# Editing a minibinder against a Streptomyces SMI1/KNR4 family protein

The target is an SMI1/KNR4 family protein from Streptomyces, and the sequence used may represent a single domain. Its binding site combines a helical surface, rich in aromatic residues, with neighboring strands and loops. The binder has 81 residues and presents mainly β-strands to this site.

Target sequence: MQGRWRWEGDGADLADLSRLAEPFPDRGPDPKLLDDLLAQRPEEEDFDDIEDFDDAIEAWDERWEAVMFAPERTVGAIVISHLGCAQREWLIISGSNRGTIWSDCRVDDVDLAPLLDDDSAPVTFARWYTDWLEKAERTALSAL

Starting binder: MKKFRLDLPDVGVVEVDVEEDENIQLLDKVHIMSKKVKDEDGNDVYSVVAMVRNDDGTVTVFSVIEDKDGIEDSEATMPLN

Here is the predicted structure of the unmutated complex.
Amino acid sequence: MQGRWRWEGDGADLADLSRLAEPFPDRGPDPKLLDDLLAQRPEEEDFDDIEDFDDAIEAWDERWEAVMFAPERTVGAIVISHLGCAQREWLIISGSNRGTIWSDCRVDDVDLAPLLDDDSAPVTFARWYTDWLEKAERTALSAL
Amino acid sequence: MKKFRLDLPDVGVVEVDVEEDENIQLLDKVHIMSKKVKDEDGNDVYSVVAMVRNDDGTVTVFSVIEDKDGIEDSEATMPLN
């Protein structure tokens, strides 16, 4: 654990769970599982009481989120960019996709997917970092 | 505005003021990107990513995200090849 860093900030909590050595999954959730779960989504017209519908849809949302956002979906990866509205980019550290960048738009019901360049090739960390650095250099010069 | 202090190995302490616009700091061997974004409910999310270039040609990435539920941090070293 040599070379560990630390940070200080308002409201800081100790969040020190790391599963970086576990391989990042090659596949998303079982499509059949997702189809079955979608078929079970409550419809308001099936309820006499709106509060009963609200309870049912909340319970369904929890099941849906437990599948789509299971912690095992992002083991072996770190967040390298946050795009807002819970959209993120991940750097893959462990597994067969190590060294690539993945896009996370699960809040829009889009599964985790590799970030692709114009030739539909997975973007590597080296390319991502070089592009990021070039953008940073242009931004610093433009701010003058 | 929210201030972070990063105590980075072999670099020392770097202070980062996170504001609404994306900010990029270029230091000797350290490059830091920080920004504040919103989650779906409009709560603030602070993101700080530091890239430290090592003598062996690798990059160590430090990532800190703070949202309404707490703070997640991580560290990994990657080759540039």

Nothing here is measured: all structures are predicted, and each effect comes from comparing computed assessments of the interface. Edits are always to the binder, and each candidate is built on, and judged against, the best design so far.

## 1. E40->W, S47->N, M78->I

In the starting binder, loop residue E40 rests on target C85 and V107, strand residue S47 grazes target H82, and strand residue M78 lies against target L91, I93, R98 and F125. Editing all three gives a predicted gain, and the candidate becomes the best design so far.

W40 packs on target C85 and hydrogen-bonds to its backbone, N47 does likewise with target H82, and I78 keeps the methionine's partners. The added backbone bonds may help, though no edit can be credited individually.

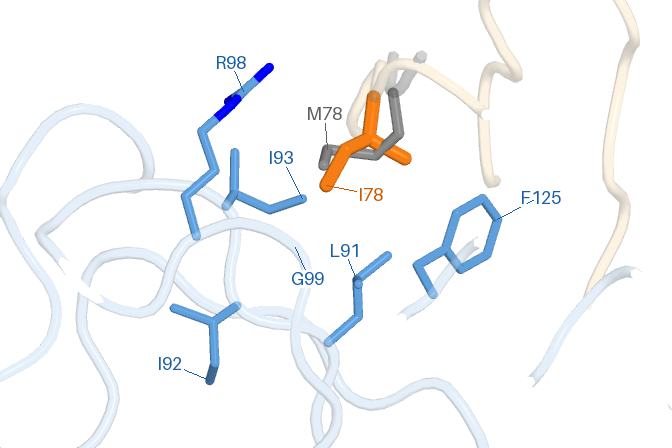
M78->I near target L91, I93, R98 and F125, with the old side chain gray, the new one orange and target residues blue. Only one of the repeated predictions is pictured each time, with dashes for its possible hydrogen bonds; the text counts only contacts that most of the models share.

## 2. T77->V

Binder T77, on a strand, makes only slight contact with target R98. Valine is predicted to be harmless but no real help, so threonine stays.

The backbone of V77 forms a hydrogen bond to target R98. Valine resembles threonine in shape, and the hydroxyl it lacks appears to matter little.

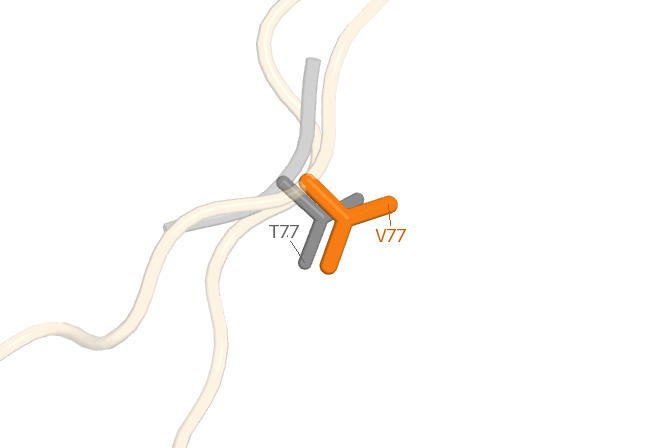
T77->V, with no target residue near enough to be drawn.

## 3. M33->K

Binder M33 extends from a strand onto target W132. With lysine here, computed binding goes up, and the edit is carried forward.

K33 still lies on target W132, but the pose shifts. Binder D39 gains a backbone hydrogen bond with target G84, while K35 loses its bonds to target S81 and H82, and K38 its bond to target C85. Lysine may suit this spot because its hydrocarbon stem can cover the ring while its charged tip stays solvated.

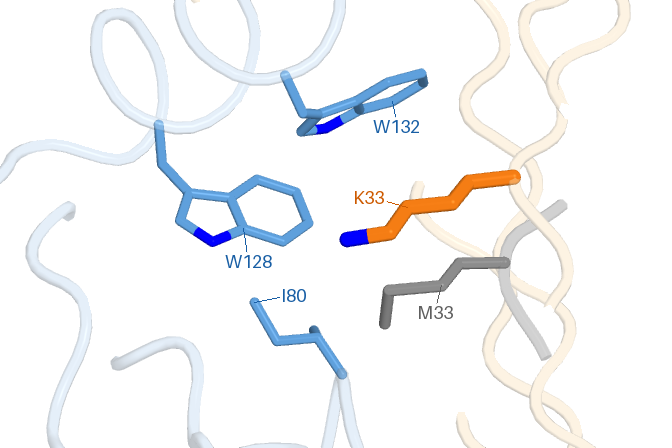
M33->K beside target I80, W128 and W132.

## 4. I24->L, K38->F, S74->R

Three binder strand residues change: I24 sits on target W132 and A136, K38 brushes target G84 and C85, and S74 touches target I78. The result is a large predicted loss, and the candidate is dropped.

The complex cannot be modelled with confidence. Arginine may be too bulky for the space serine occupies, but the other edits could equally be responsible.

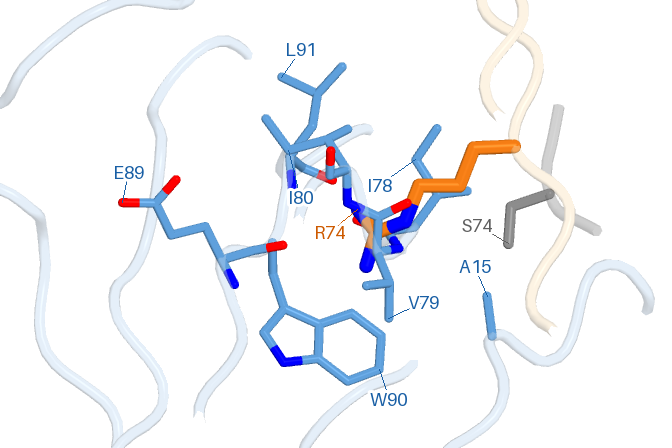
S74->R, overlaid on the earlier design's pose, near target I78, V79, I80 and L91.

## 5. K33->M, W40->E, E72->T, I78->V

Binder K33 contacts target W132, W40 contacts target C85, and the strand residue E72 contacts target L14. Binder I78 reaches target L91, I93 and F125. Together the edits are predicted to destabilize the complex, and none is kept.

The pose shifts. M33 and E40 retain those partners, T72 meets target D13 instead, and V78 holds only target F125. Thinner hydrophobic packing at position 78 may contribute, as may undoing the helpful lysine at 33.

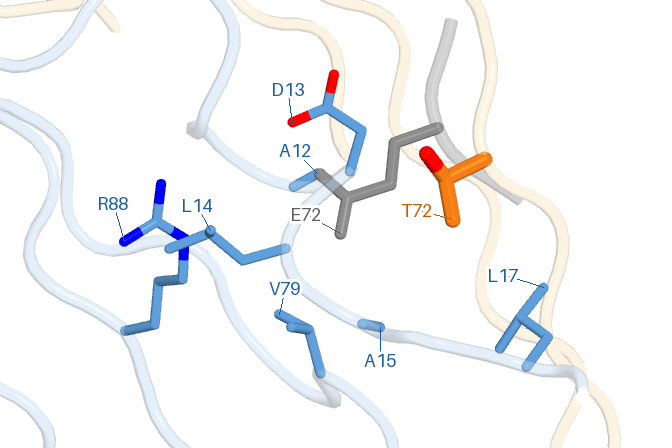
E72->T near target D13, L14 and A15.

## 6. I24->Y, K38->N, N47->L, I65->R

Binder I24 covers target W132 and A136, and K38 skims target G84 and C85. N47 bonds to the backbone of target H82, while I65, on the adjacent strand, packs on target V79 and H82. Computed binding goes down sharply, and the edits are discarded.

The binder adopts a different pose, in which none of the new residues has a stable target contact. Losing a hydrogen-bonding side chain at 47 while adding charge at 65 plausibly disrupts the fit around target H82.

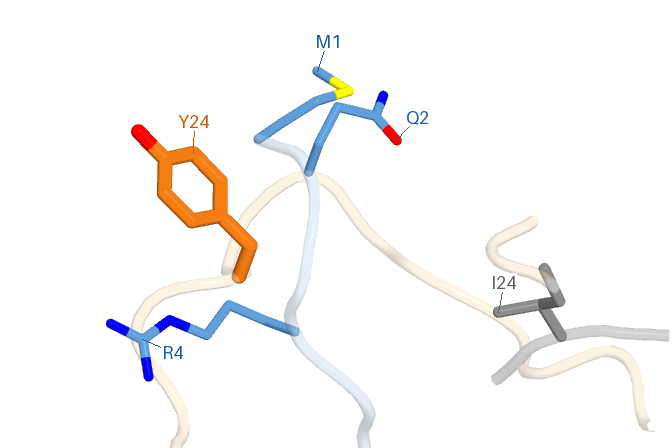
I24->Y, with the old binder overlaid on the candidate's pose, near target M1, Q2 and R4.

## 7. P79->M

Binder P79, at the end of a strand, rests against target R98. This single edit is predicted to be very harmful, so proline remains.

M79 only grazes target R98 and F125, the pose shifts, and the backbone bond between binder D39 and target G84 disappears. Proline restricts backbone motion and may hold its neighbors, binder I78 and L80, in position.

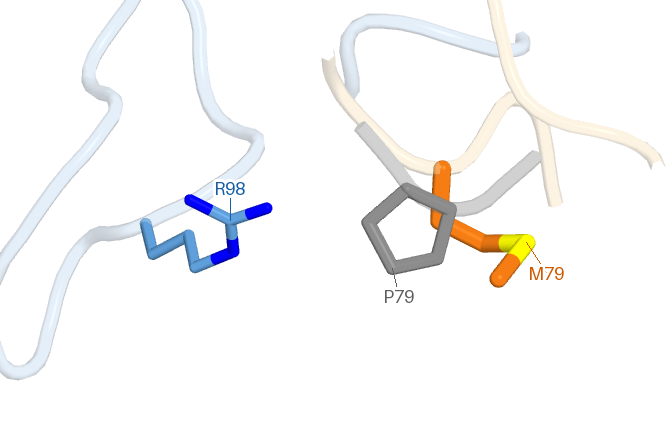
P79->M beside target R98.

## 8. R53->Q

Binder R53, a strand residue, lightly touches target Y129. Glutamine is expected to reduce affinity and is not adopted.

Q53 touches the tyrosine just as lightly. Elsewhere, binder D69 meets target G9 and D39 loses its bond with target G84. The local contacts do not explain the outcome, though losing a positive charge could matter against this acidic target.

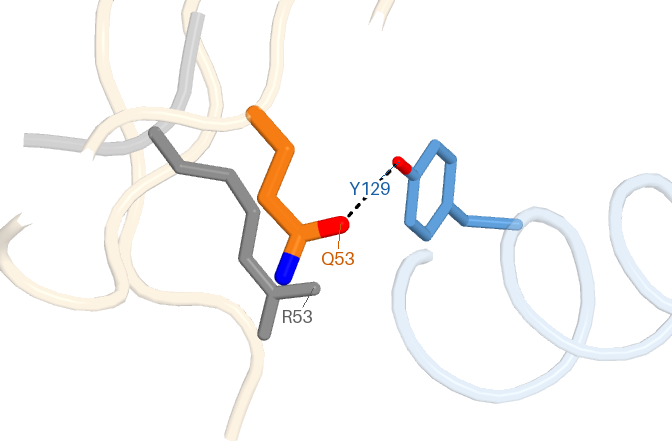
R53->Q beside target Y129.

## 9. H31->R, W40->E, N47->R, E72->F

From its strand, binder H31 hydrogen-bonds to target Y129 and nestles against Y129, W132 and L133. Binder W40 lies on target C85, N47 bonds to target H82, and E72 touches target L14. The combination is predicted to destabilize the complex severely and is rejected.

No reliable pose emerges. Long, charged arginines may fit poorly where compact residues make hydrogen bonds, although the effects cannot be separated.

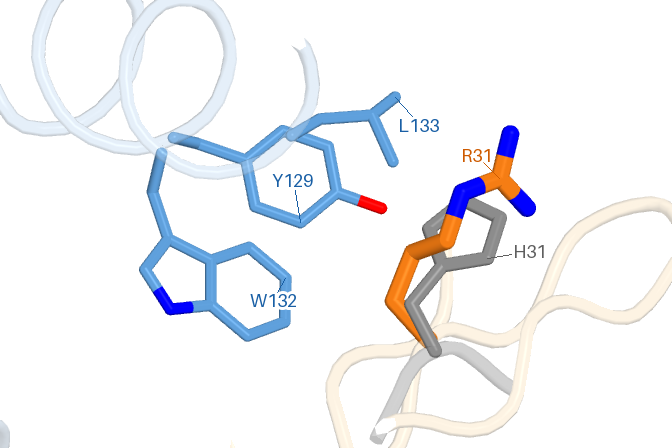
H31->R among target Y129, W132 and L133.

## 10. V49->L, I71->V, E72->S, D73->K

Binder V49 points from its strand at target I80. On another strand, E72 touches target L14, while I71 and D73 have no consistent target partner. These edits are expected to enhance affinity, and the candidate becomes the best design so far.

L49 reaches target W128 as well as I80, and binder K33 now also contacts that tryptophan. V71 forms a backbone-to-backbone hydrogen bond with target E8, S72 has no lasting contact, and K73 brushes target W5, R6, E8 and L17. Fuller hydrophobic packing, backbone pairing and reduced negative charge are all plausible contributors.

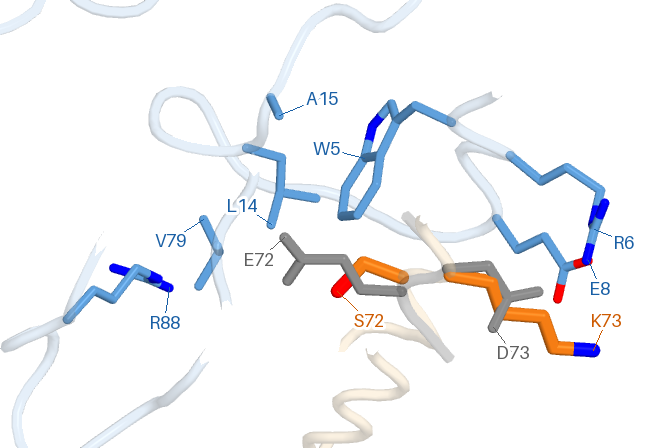
E72->S and D73->K near target W5, R6, E8 and L14.

## 11. K38->I, T77->I, I78->L, L80->F

Binder K38 lightly contacts target G84 and C85, and T77 lightly contacts target R98. I78 lies on target R98, G99 and F125, and loop residue L80 on target F125, A126 and Y129. The candidate shows a predicted loss and is set aside.

I38 grazes target G84, the I77 backbone bonds to target R98, and L78 packs on target L91, I93, R98 and F125. F80 keeps only target A126, so poorer coverage of the helix may offset the new contacts.

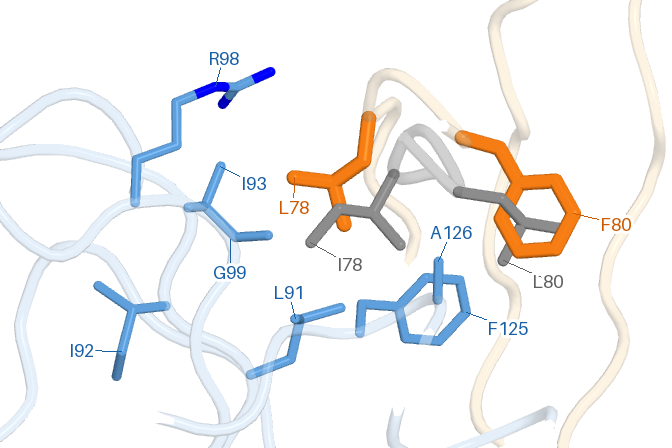
I78->L and L80->F near target L91, I93, R98, F125 and A126.

## 12. H31->Y, K33->I, E75->Y, A76->I

Binder H31 bonds to target Y129 and touches W132 and L133, while K33 spans target W128 and W132. On another strand, E75 skims target G3, R4 and L20, and A76 sits against target I93. Computed binding falls steeply, and nothing is carried forward.

The prediction yields no trustworthy pose. Larger side chains at 31 and 76 could crowd close contacts, but the cause remains uncertain.

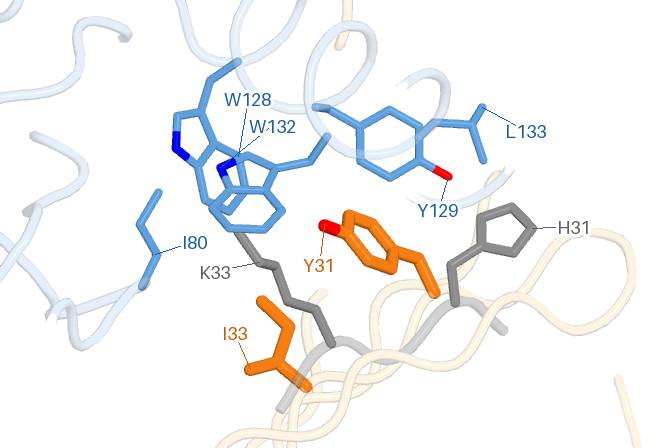
H31->Y and K33->I near target W128, Y129, W132 and L133.

## 13. N47->S

Binder N47 packs on target H82 and hydrogen-bonds to its backbone. Restoring the original serine leaves computed binding about the same, and asparagine is retained.

S47 keeps the hydrogen bond without the packing, and binder K38 regains its backbone bond with target C85. Either small, neutral, polar residue seems adequate, which cautions against crediting asparagine for the first candidate's predicted gain.

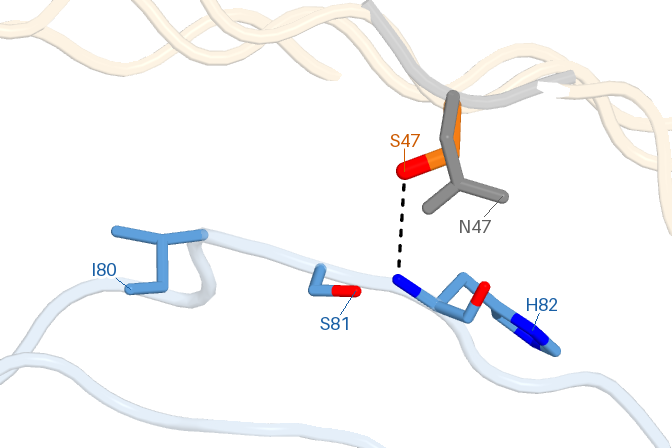
N47->S beside target I80, S81 and H82.

## 14. L26->E, N47->D, P79->N

Binder L26, on a strand, contacts target A136, N47 bonds to target H82, and P79 just reaches target R98. The set is predicted to be strongly harmful and is abandoned.

E26 only brushes target L133, while D47 and N79 keep their predecessors' contacts. The pose shifts, separating binder K33 from target W128, V37 from target L83, and M51 from target W132. Proline's removal is a suspect, given candidate 7, as is the added negative charge.

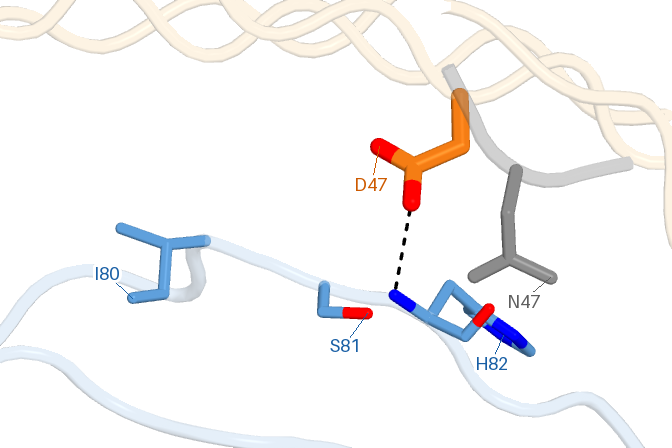
N47->D beside target I80, S81 and H82.

## 15. L49->F, D69->S, G70->L

Binder L49 packs on target I80 and W128. The backbone of loop residue D69 bonds with that of target D10, and G70 lies loosely by target G9. A large predicted loss follows, leaving the best design so far unchanged.

F49 adds contact with target F125 and L70 packs on target G9, but S69 loses the backbone bond. Replacing glycine may distort the turn that supports this pairing, or phenylalanine may overfill its space.

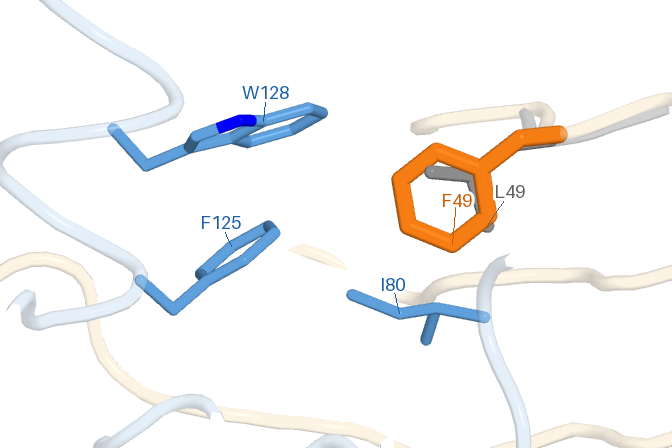
L49->F among target I80, F125 and W128.

## 16. L80->F

Binder L80 rests on target F125, A126 and Y129, and this time it is edited alone. Phenylalanine is expected to reduce affinity, so leucine stays.

F80 touches the same residues, but binder I78 loses contact with target G99. The rigid ring probably fits this helical surface less well than leucine, and it may account for part of the predicted loss in candidate 11.

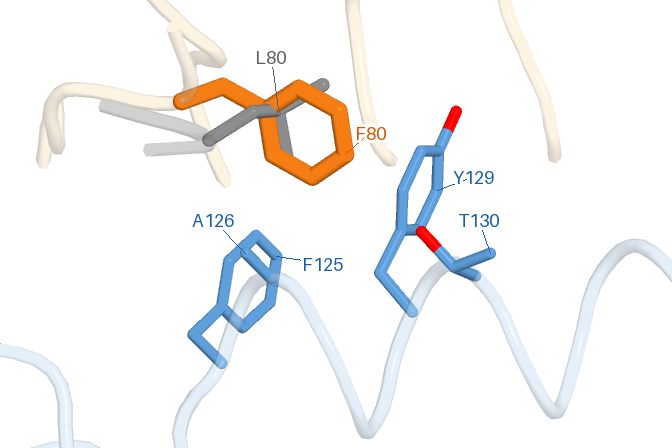
L80->F near target F125, A126, Y129 and T130.

## 17. D39->R, I65->K, I78->M

Binder D39, on a strand, hydrogen-bonds to the backbone of target C85. I65 covers target V79 and H82, and I78 covers target R98, G99 and F125. The edits are predicted to destabilize the complex greatly and are not retained.

The pose shifts and no new residue holds a consistent contact. Binder H31, K33 and W40 also lose packing on target Y129, W128 and C85, respectively. Since methionine at 78 packs well in the starting design, the charge reversal at 39 and the new charge at 65 are likelier causes.

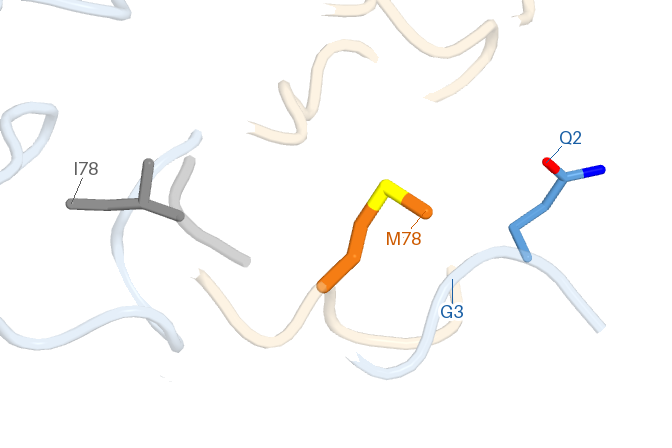
I78->M, with the old binder overlaid on the candidate's pose, near target Q2 and G3.

## 18. N47->E

Binder N47 lies against target H82, bonded to its backbone. With glutamate, computed binding goes down, and the edit is not taken up.

E47 preserves the bond and also touches target S81. However, binder K33 leaves target W128, V37 leaves target L83, and D67 approaches the like-charged target D10. The hydrogen bond alone appears insufficient: a longer, acidic side chain may disturb the surrounding fit.

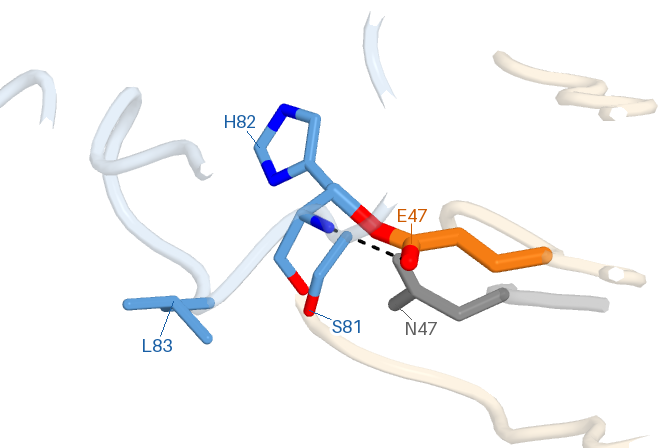
N47->E beside target S81, H82 and L83.

## The final design and what the target favors

The best design overall is candidate 10, carrying M33->K, E40->W, S47->N, V49->L, I71->V, E72->S, D73->K and M78->I. Its interface is modelled with confidence, and its predicted binding is far better than that of the starting binder.

Final binder: MKKFRLDLPDVGVVEVDVEEDENIQLLDKVHIKSKKVKDWDGNDVYNVLAMVRNDDGTVTVFSVIEDKDGVSKSEATIPLN

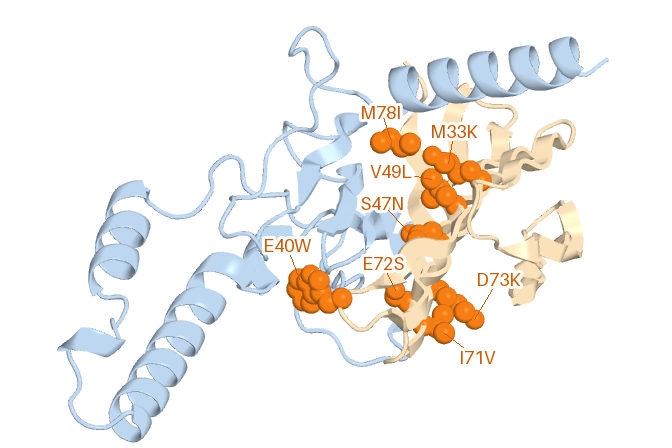
The final complex, with the target pale blue, the binder pale orange and side chains that differ from the start as orange spheres.

The predictions favor close, mostly aliphatic coverage of target F125, W128, Y129 and W132. Binder I24, L49, M51, V59, V61, I78 and L80 supply it, joined by H31, which hydrogen-bonds to target Y129. Single edits support lysine over methionine at 33, arginine over glutamine at 53, proline over methionine at 79, and leucine over phenylalanine at 80.

Along the target's strands and loops, the predictions favor hydrogen bonds to exposed backbone: binder S63 to target V79, N47 to target H82, D39 to target C85, and the backbones of D69 and V71 to target D10 and E8. Position 47 suits a small, neutral, polar side chain, with hydrophobic I65 and W40 packing nearby.

The edits to avoid most clearly are methionine at 79, phenylalanine at 80, glutamine at 53 and glutamate at 47. Positive charge at 65, bulk at 31 and changes to the turn at 69 and 70 also look unfavorable, though these appear only in combinations. Extra contacts alone do not ensure a predicted gain, particularly when the surrounding fit is disturbed.